The target is Activator of Hsp90 ATPase homologue 1/2-like C-terminal domain-containing protein.

Target sequence: MTARTLIRSSFTLERDYRAPPERAFQAFADPATKALWFGGPADEWEDLGTGLDFREGGHEYNEGRFHKNDIVSRFDAYYHEITPNERIVYNYEMRINGEKLSVSLASIEFAPNGTGTHLTLSEYGVFFDELDDPRGRELGTIDLLDSLGRLLDA

Starting minibinder: MKFSELSREERGRVLVLLRRLVRRIAEEEGRDPDDVPELRGSSLFYAFTMDIFDEVVEKYGENPTEEDYLEFLQ

A model of the two together, with the target as the first chain:
């Protein structure tokens, strides 16, 4: 018998980008650049606000509303370790309508690959009470990394 | 009754059920059950589930069966 559940999951994704590590890193570090690839589709997503304090101990948030059913989705991240052009380590929380669905630890590594970049993203997450799904999180993250590729390689 | 009025545990059960059903439908149609458009992203699937639940309850009544969801989704 299970009244409440906690699902634990991890995944690692890798991408090769034509952009050099400095440009790929800046797409995470610079608020204006990050806004171009990080978020929901513009025709389905109303931006309620973003903020990025990109430093160790800094906080990031991204909040939006789905037009169709008025659901508010909120991302909050807290940066733990930043090595310029090489590595970012942070945790983040996901909420829908104020209710916390998951907490994750994430790391992103940038390595030279010829004149481009080999990016490695790894996450370990815990997902509360069947309200969220690790595979869906992984697939959504894949979409974000592909969007980043379209920005960087354009 | 709306999805938003369900208890936390009830919402979880509906999310699990619908995730299983959309994967099953994909598999039966020869698509990859591990890469279903409705499942790409936590917020998107939650929104999808809310809409489906509310519509299924409206069409089939307050205690829809698994078969009711399957019929509605197909």
């Amino acid at each position: 018998m299970t009244a409440r559940t906690l699902i634990r999951s991890s995944f690692t994704l890798e991408r090769d980008y034509r952009a050099p590590p400095e440009r790929a890193f800046q797409a995470f570090a610079d608020p204006a650049t990050k806004a171009l690839w990080f978020g929901g589709p513009a025709d389905e997503w109303e931006d309620l606000g973003t903020g990025l304090d990109f430093r160790e101990g800094g906080h990031e948030y991204n909040e939006g509303r789905f037009h169709k059913n008025d659901i508010v989705s909120r991302f909050d991240a807290y940066y733990h370790e930043i090595t310029p052009n090489e590595r970012i380590v942070y945790n983040y929380e996901m909420r829908i309508n104020g209710e916390k669905l998951s907490v994750s630890l994430a790391s992103i590594e940038f390595a030279p690959n010829g004149t481009g970049t080999h990016l490695t993203l790894s996450e370990y997450g815990v997902f509360f009470d069947e309200l969220d799904d690790p595979r869906g999180r992984e697939l959504g993250t894949i979409d974000l990394l592909d969007s980043l590729g379209r920005l960087l390689d354009a | 009754m709306k999805f938003s009025e369900l208890s936390r545990e009830e919402r979880g059960r509906v999310l699990v059920l619908l995730r299983r059903l959309v994967r099953r439908i994909a598999e039966e149609e020869g698509r990859d059950p591990d890469d279903v458009p409705e499942l790409r992203g936590s917020s998107l699937f939650y929104a999808f589930t809310m809409d489906i639940f509310d519509e299924v309850v409206e069409k089939y009544g307050e205690n829809p069966t698994e078969e009711d969801y399957l019929e509605f989704l197909q």

Every structure and outcome below is a computational prediction, and none has been confirmed by experiment.

## Mutant 1: R8Y, G12K, R40K

Set against the starting design, our first baseline, this mutant is predicted to bind less well. In the binder's first helix, Arg8 forms salt bridges with the target's Glu99 and Asp129. Tyrosine still reaches both but has no charge to offer them. Lys12 adds hydrogen bonding to target Thr2, while Lys40, in the binder's loop, keeps the salt bridge to target Asp143 but drops a hydrogen bond to the Leu139 backbone. The lost arginine interactions may outweigh the additions.

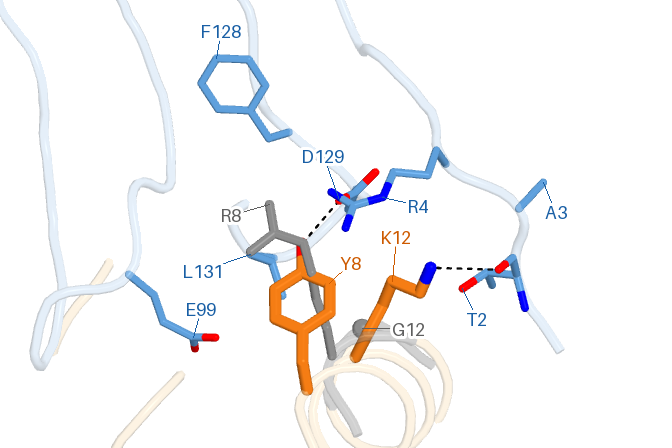
R8Y and G12K near target Thr2, Glu99, Asp129 and Leu131, with old side chains gray, new ones orange and target residues blue. The close-ups each come from a single predicted structure, whose polar contacts are dashed; only those that persist from model to model count as bonds in the text.

## Mutant 2: R40L, S42L, A47I

Against the baseline, this mutant loses heavily on predicted affinity. Leucine can reproduce neither binder Arg40's salt bridge nor the hydrogen bonds from Ser42, in the second helix, to target Asp132 and Arg137. Removing these polar links is a plausible cause, but no reliable bound arrangement emerges, so the new contacts are unknown.

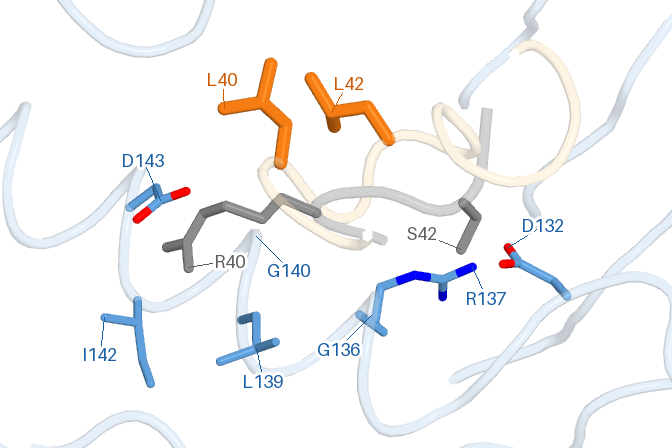
R40L and S42L, shown with target Asp132, Arg137, Leu139 and Asp143.

## Mutant 3: R8Y, R40F, S43W

All told, this mutant is computed to bind far more weakly. The binder also docks differently. Tyr8 lies against target Ile7, Pro134 and Arg135, away from arginine's acidic partners, and Phe40 moves to the area of target Trp45 and Phe66. Binder Ser43 originally touches Phe66 and hydrogen-bonds to target Ser73, whereas Trp43 sits by Ile71 and Ile96. Perhaps the original arrangement cannot accommodate these rings together.

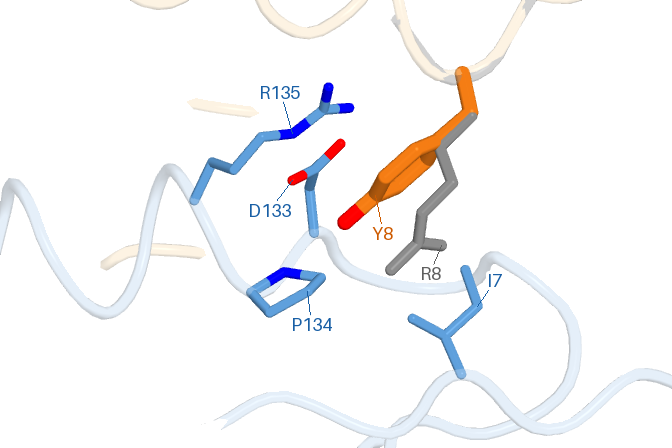
R8Y near target Ile7, Pro134 and Arg135, with the old binder laid onto the new pose.

## Mutant 4: L15Y, S42R, D51Q

Predicted binding under these mutations is severely impaired. In the baseline, binder Leu15 rests on target Leu131, and binder Asp51 pairs with target Lys68. Glutamine removes that charge pairing, and arginine puts a long cation where the small Ser42 bonds to target Arg137. Crowding or repulsion is possible, though the modelled complex is too uncertain to show either.

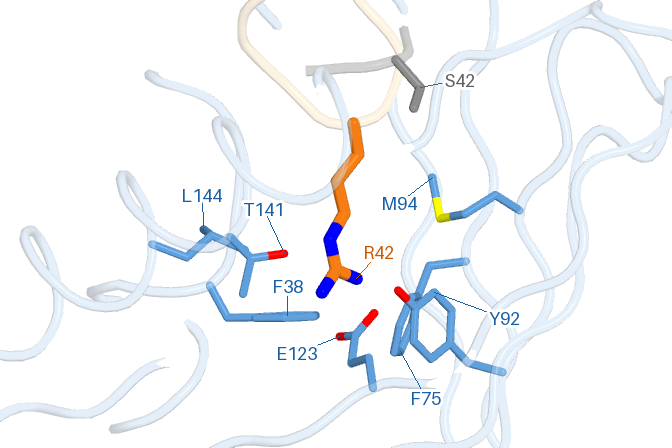
S42R, shown with target Phe38, Phe75, Tyr92, Met94 and Glu123.

## Mutant 5: R8W, Y46M, A47Y

If these mutations are made, binding is expected to be poorer. Trp8 contacts target Ile96, Glu99 and Leu131 but gives up arginine's salt bridges, and binder Arg11 loses its own bridge to Glu99. Met46 retains tyrosine's contact with target Ile71 and Ile96, while Tyr47 leans on target Asn69 without alanine's backbone hydrogen bond. Nonpolar contact seems a poor substitute for the polar links lost.

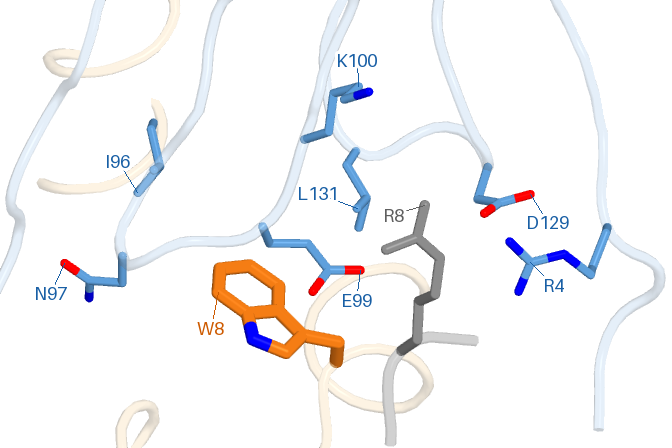
R8W among target Ile96, Glu99, Asp129 and Leu131.

## Mutant 6: R8W, L44F, F48E

Compared with the baseline, this mutant's predicted binding is far inferior. Phe44 makes fuller contact with target Phe66 than leucine does, and Glu48 gains a salt bridge to target Lys68 from a previously unengaged position. Trp8, now against target Arg4 and Asp129, again forfeits its salt bridges. That may contribute, but the contacts do not explain so large a drop.

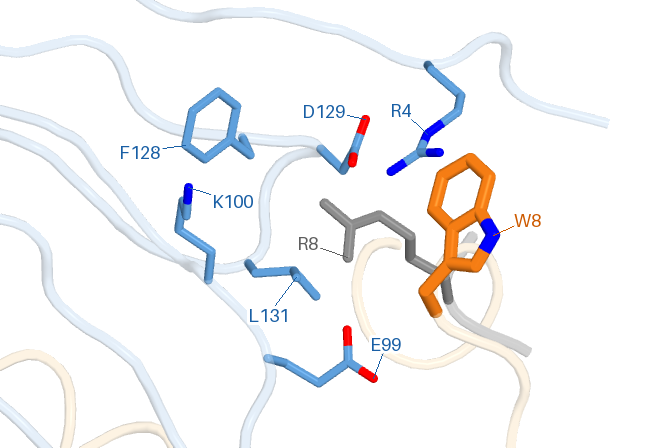
R8W beside target Arg4, Glu99, Asp129 and Leu131.

## Mutant 7: R11K, L15R, D34Y

This mutant loses to the baseline on computed affinity. Locally, little is given up: Lys11 still pairs with target Glu99, Tyr34 keeps the backbone hydrogen bond to target Arg135, and Arg15 adds a bond to the backbone of target Leu131. The cost may be indirect. Despite gains elsewhere, binder Arg8 loses its bridge to Glu99, and binder Arg40 its hydrogen bond to target Leu139.

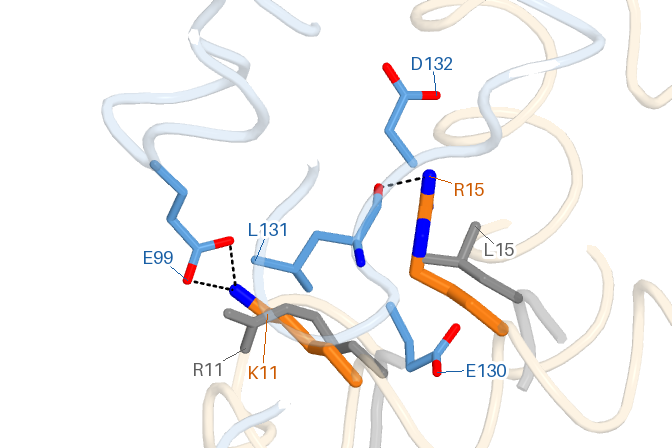
L15R and R11K with target Glu99, Glu130, Leu131 and Asp132.

## Mutant 8: E27K, R40F, A47N

On balance, this mutant is predicted to bind about as well as the baseline, and it is not carried forward. Binder position 27 has no steady partner before or after. Phe40 stays against target Leu139 but loses the Asp143 salt bridge, while Asn47 adds a hydrogen bond to target Asn69 and contact with Ile71. New salt bridges join binder Arg19 and Asp34 to target Asp132 and Arg135, respectively. Gains and losses appear to cancel.

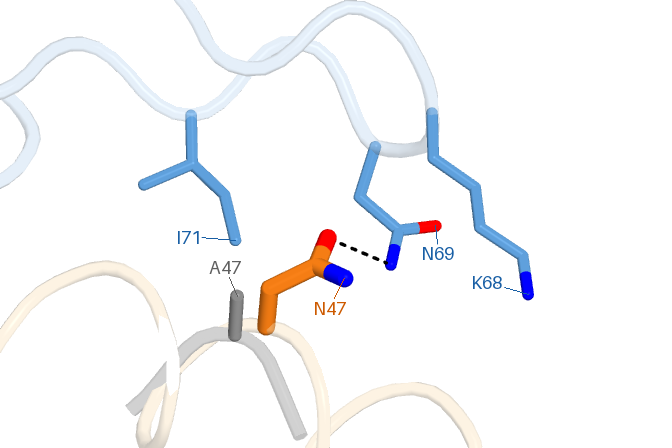
A47N beside target Lys68, Asn69 and Ile71.

## Mutant 9: S42R, S43I

With these mutations, modelled binding is greatly weakened. Both binder serines lose the hydroxyls that can bond to target Asp132, Arg137 and Ser73, and both gain bulk. The binder cannot be placed with confidence, as in the earlier mutants with a large residue at 42. This suggests that this part of the second helix needs small polar side chains.

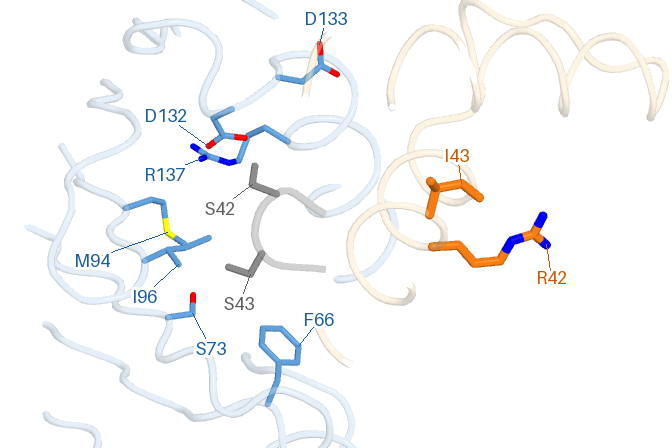
S42R and S43I laid onto the earlier design's pose, near target Phe66, Ser73, Asp132 and Arg137.

## Mutant 10: G12A, M50Q

Making these mutations is expected to improve binding, and the mutant becomes the baseline. Binder Gly12 only grazes the target loop from Asp129 to Leu131, whereas alanine's methyl group rests against Glu130. Alanine also generally favors a helix. Gln50 preserves methionine's contact with target Ile71, and its amide adds a hydrogen bond to the Asn69 backbone. Both add something without an evident sacrifice, and either could account for the gain.

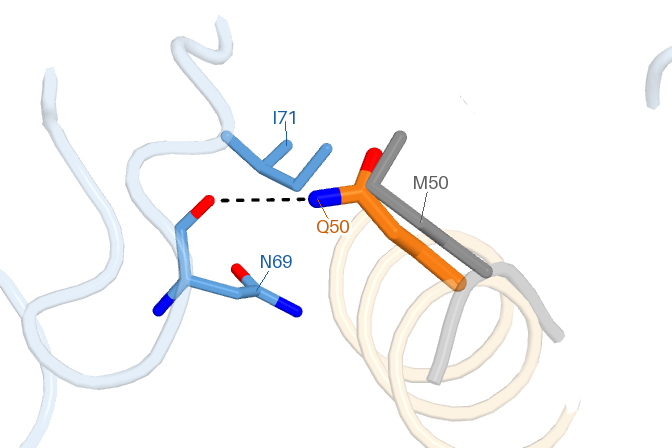
M50Q beside target Asn69 and Ile71.

## Mutant 11: R8H, S43Q

Set against the new baseline, this mutant shows inferior predicted binding. His8 hydrogen-bonds to target Glu99 and Asp129, but this shorter, mostly neutral side chain forms no salt bridges. Gln43 keeps the bond to target Ser73 and touches Phe66, while binder Ala47 loses its backbone bond to target Asn69. The result fits a need for positive charge at position 8, without isolating it.

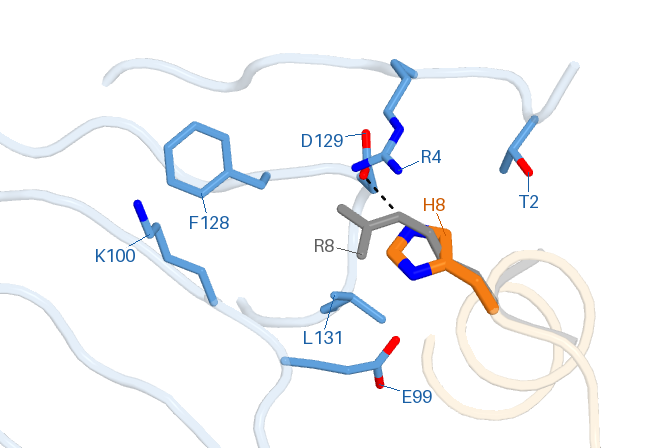
R8H among target Arg4, Glu99, Asp129 and Leu131.

## Mutant 12: A12L, R40K, D51E

Against the baseline, this mutant falls far behind on predicted affinity. Leu12 contacts target Leu131 instead of Glu130, and binder Arg8 loses its hold on Leu131, perhaps displaced by the larger neighbor. Lys40 again pairs with target Asp143 but misses the Leu139 backbone. Glu51 keeps the bridge to target Lys68 but not aspartate's hydrogen bond to Asn69. Conserving a charge does not necessarily conserve the contacts around it.

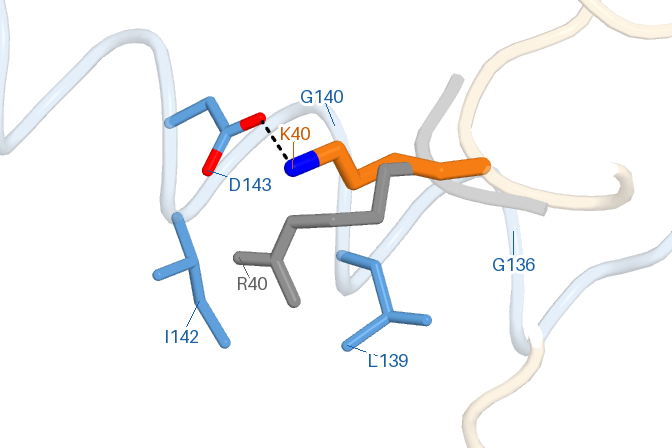
R40K near target Leu139, Gly140 and Asp143.

## Mutant 13: A12G, D34H

Overall, this mutant is computed to bind more weakly. Returning binder position 12 to glycine removes the methyl group lying against target Glu130. His34 retains the backbone hydrogen bond to target Arg135 but takes away a negative charge near it. This is consistent with Ala12 being useful, although the histidine could also be responsible.

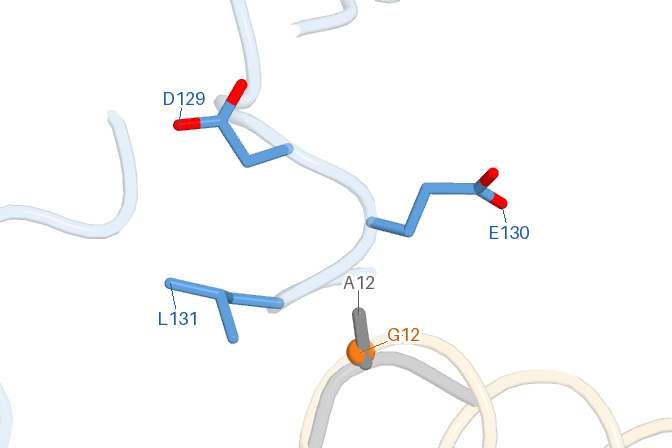
A12G beside target Asp129, Glu130 and Leu131.

## Mutant 14: V16R, G41R, S42T

Predicted binding under these mutations is improved, and all three join Ala12 and Gln50 in the baseline. Arg16 keeps valine's contact with target Glu130 and adds a salt bridge to it. Thr42 still hydrogen-bonds to target Asp132, though no longer to Arg137, and with its extra methyl group it reaches Ile96.

Arg41 only brushes the target, and glycine's backbone bond to target Gly136 disappears. Other loop contacts shift too: binder Asp34 forms a salt bridge with target Arg135, and binder Arg40 bonds to the backbone of target Gly140 instead of Leu139. The mutations' separate contributions remain unresolved.

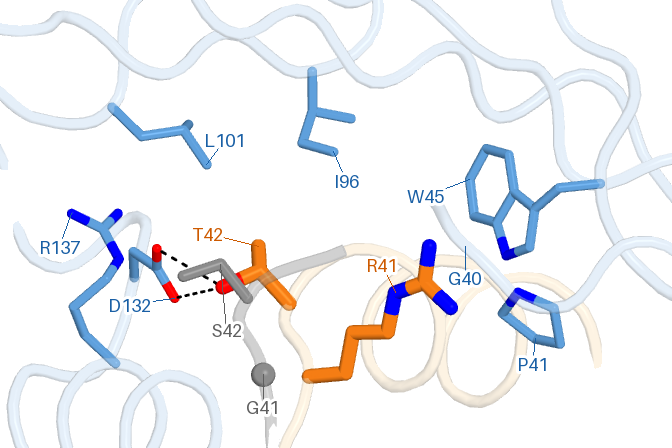
S42T and G41R with target Pro41, Trp45, Ile96, Asp132 and Arg137.

## Mutant 15: R19M, R41K, A47L

If these mutations are added, binding is expected to be much poorer. Met19 still touches target Asp133 but cannot keep arginine's salt bridge, and Lys41 remains marginal to the interface. Leu47 extends beyond alanine's contact with target Phe66 to Asn69 and Ile71, yet binder Thr42 loses target Ile96 and binder Arg40 loses its bond to target Gly140. Lost charge pairing and a disturbed fit may both contribute.

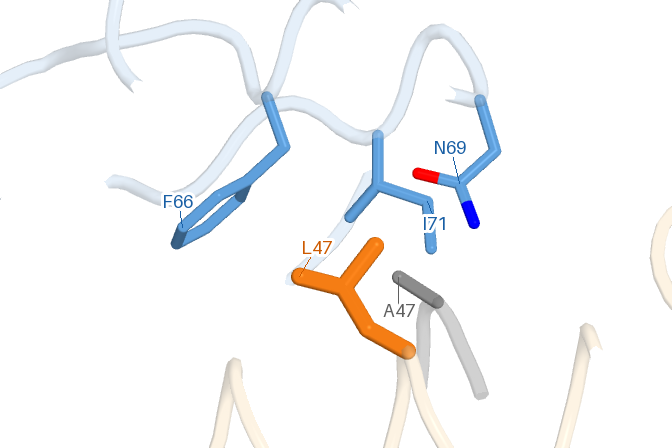
A47L beside target Phe66, Asn69 and Ile71.

## Mutant 16: R41G, A47I

Compared with the baseline, this mutant is predicted to bind less well. Gly41 regains its backbone bond to target Gly136, and the binder's loop returns to its earlier contacts, giving up the salt bridge to target Arg135 and the bond to Gly140. Ile47 touches target Trp45 and Ile71 as well as Phe66, and its backbone bonds to Asn69. With gains and losses intermingled, the contacts offer no clear explanation.

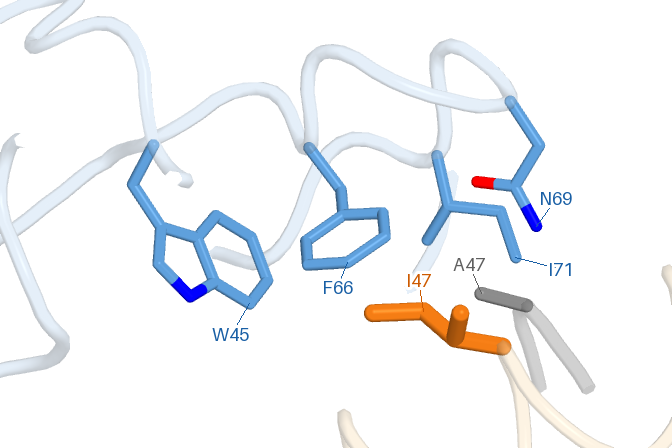
A47I among target Trp45, Phe66, Asn69 and Ile71.

## What the target wants

The best design is mutant 14, which carries G12A, V16R, G41R, S42T and M50Q. Its interface is modelled with confidence, and its predicted binding is far better than the starting design's.

Final sequence: MKFSELSREERARVLRLLRRLVRRIAEEEGRDPDDVPELRRTSLFYAFTQDIFDEVVEKYGENPTEEDYLEFLQ

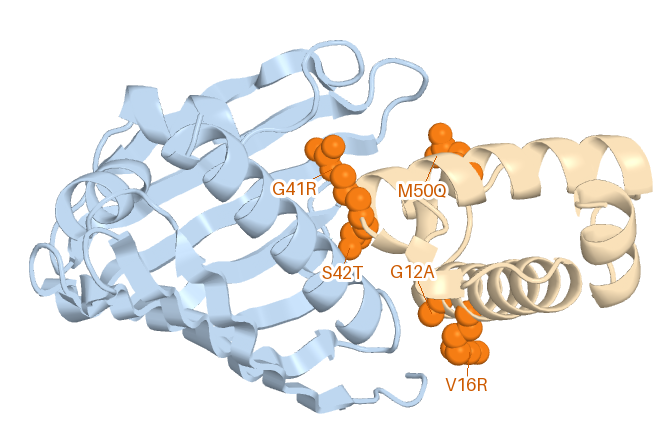
The final complex, with the target pale blue, the binder pale orange and side chains that differ from the start as orange spheres.

The predictions favor a first helix that presents positive charge to the target's acidic residues: binder Arg8 to Glu99 and Asp129, Arg11 to Glu99, Arg16 to Glu130, and Arg19 to Asp133. Among them, a small alanine suits position 12. In the binder's loop, they favor Asp34 and Arg40 opposite target Arg135 and Asp143.

In the second helix, they favor small hydroxyl-bearing residues at 42 and 43, with Thr42 meeting both target Asp132 and Ile96. Binder Leu44 and Ala47 cover target Phe66, while Tyr46 lies against target Ile71, Ile96 and Leu101.

They disfavor replacing Arg8 with a ring, placing large side chains at 42 or 43, and putting bulky hydrophobic residues at 47, where asparagine appears in a tie. Since every mutant changes several residues, these preferences are inferences from recurring patterns.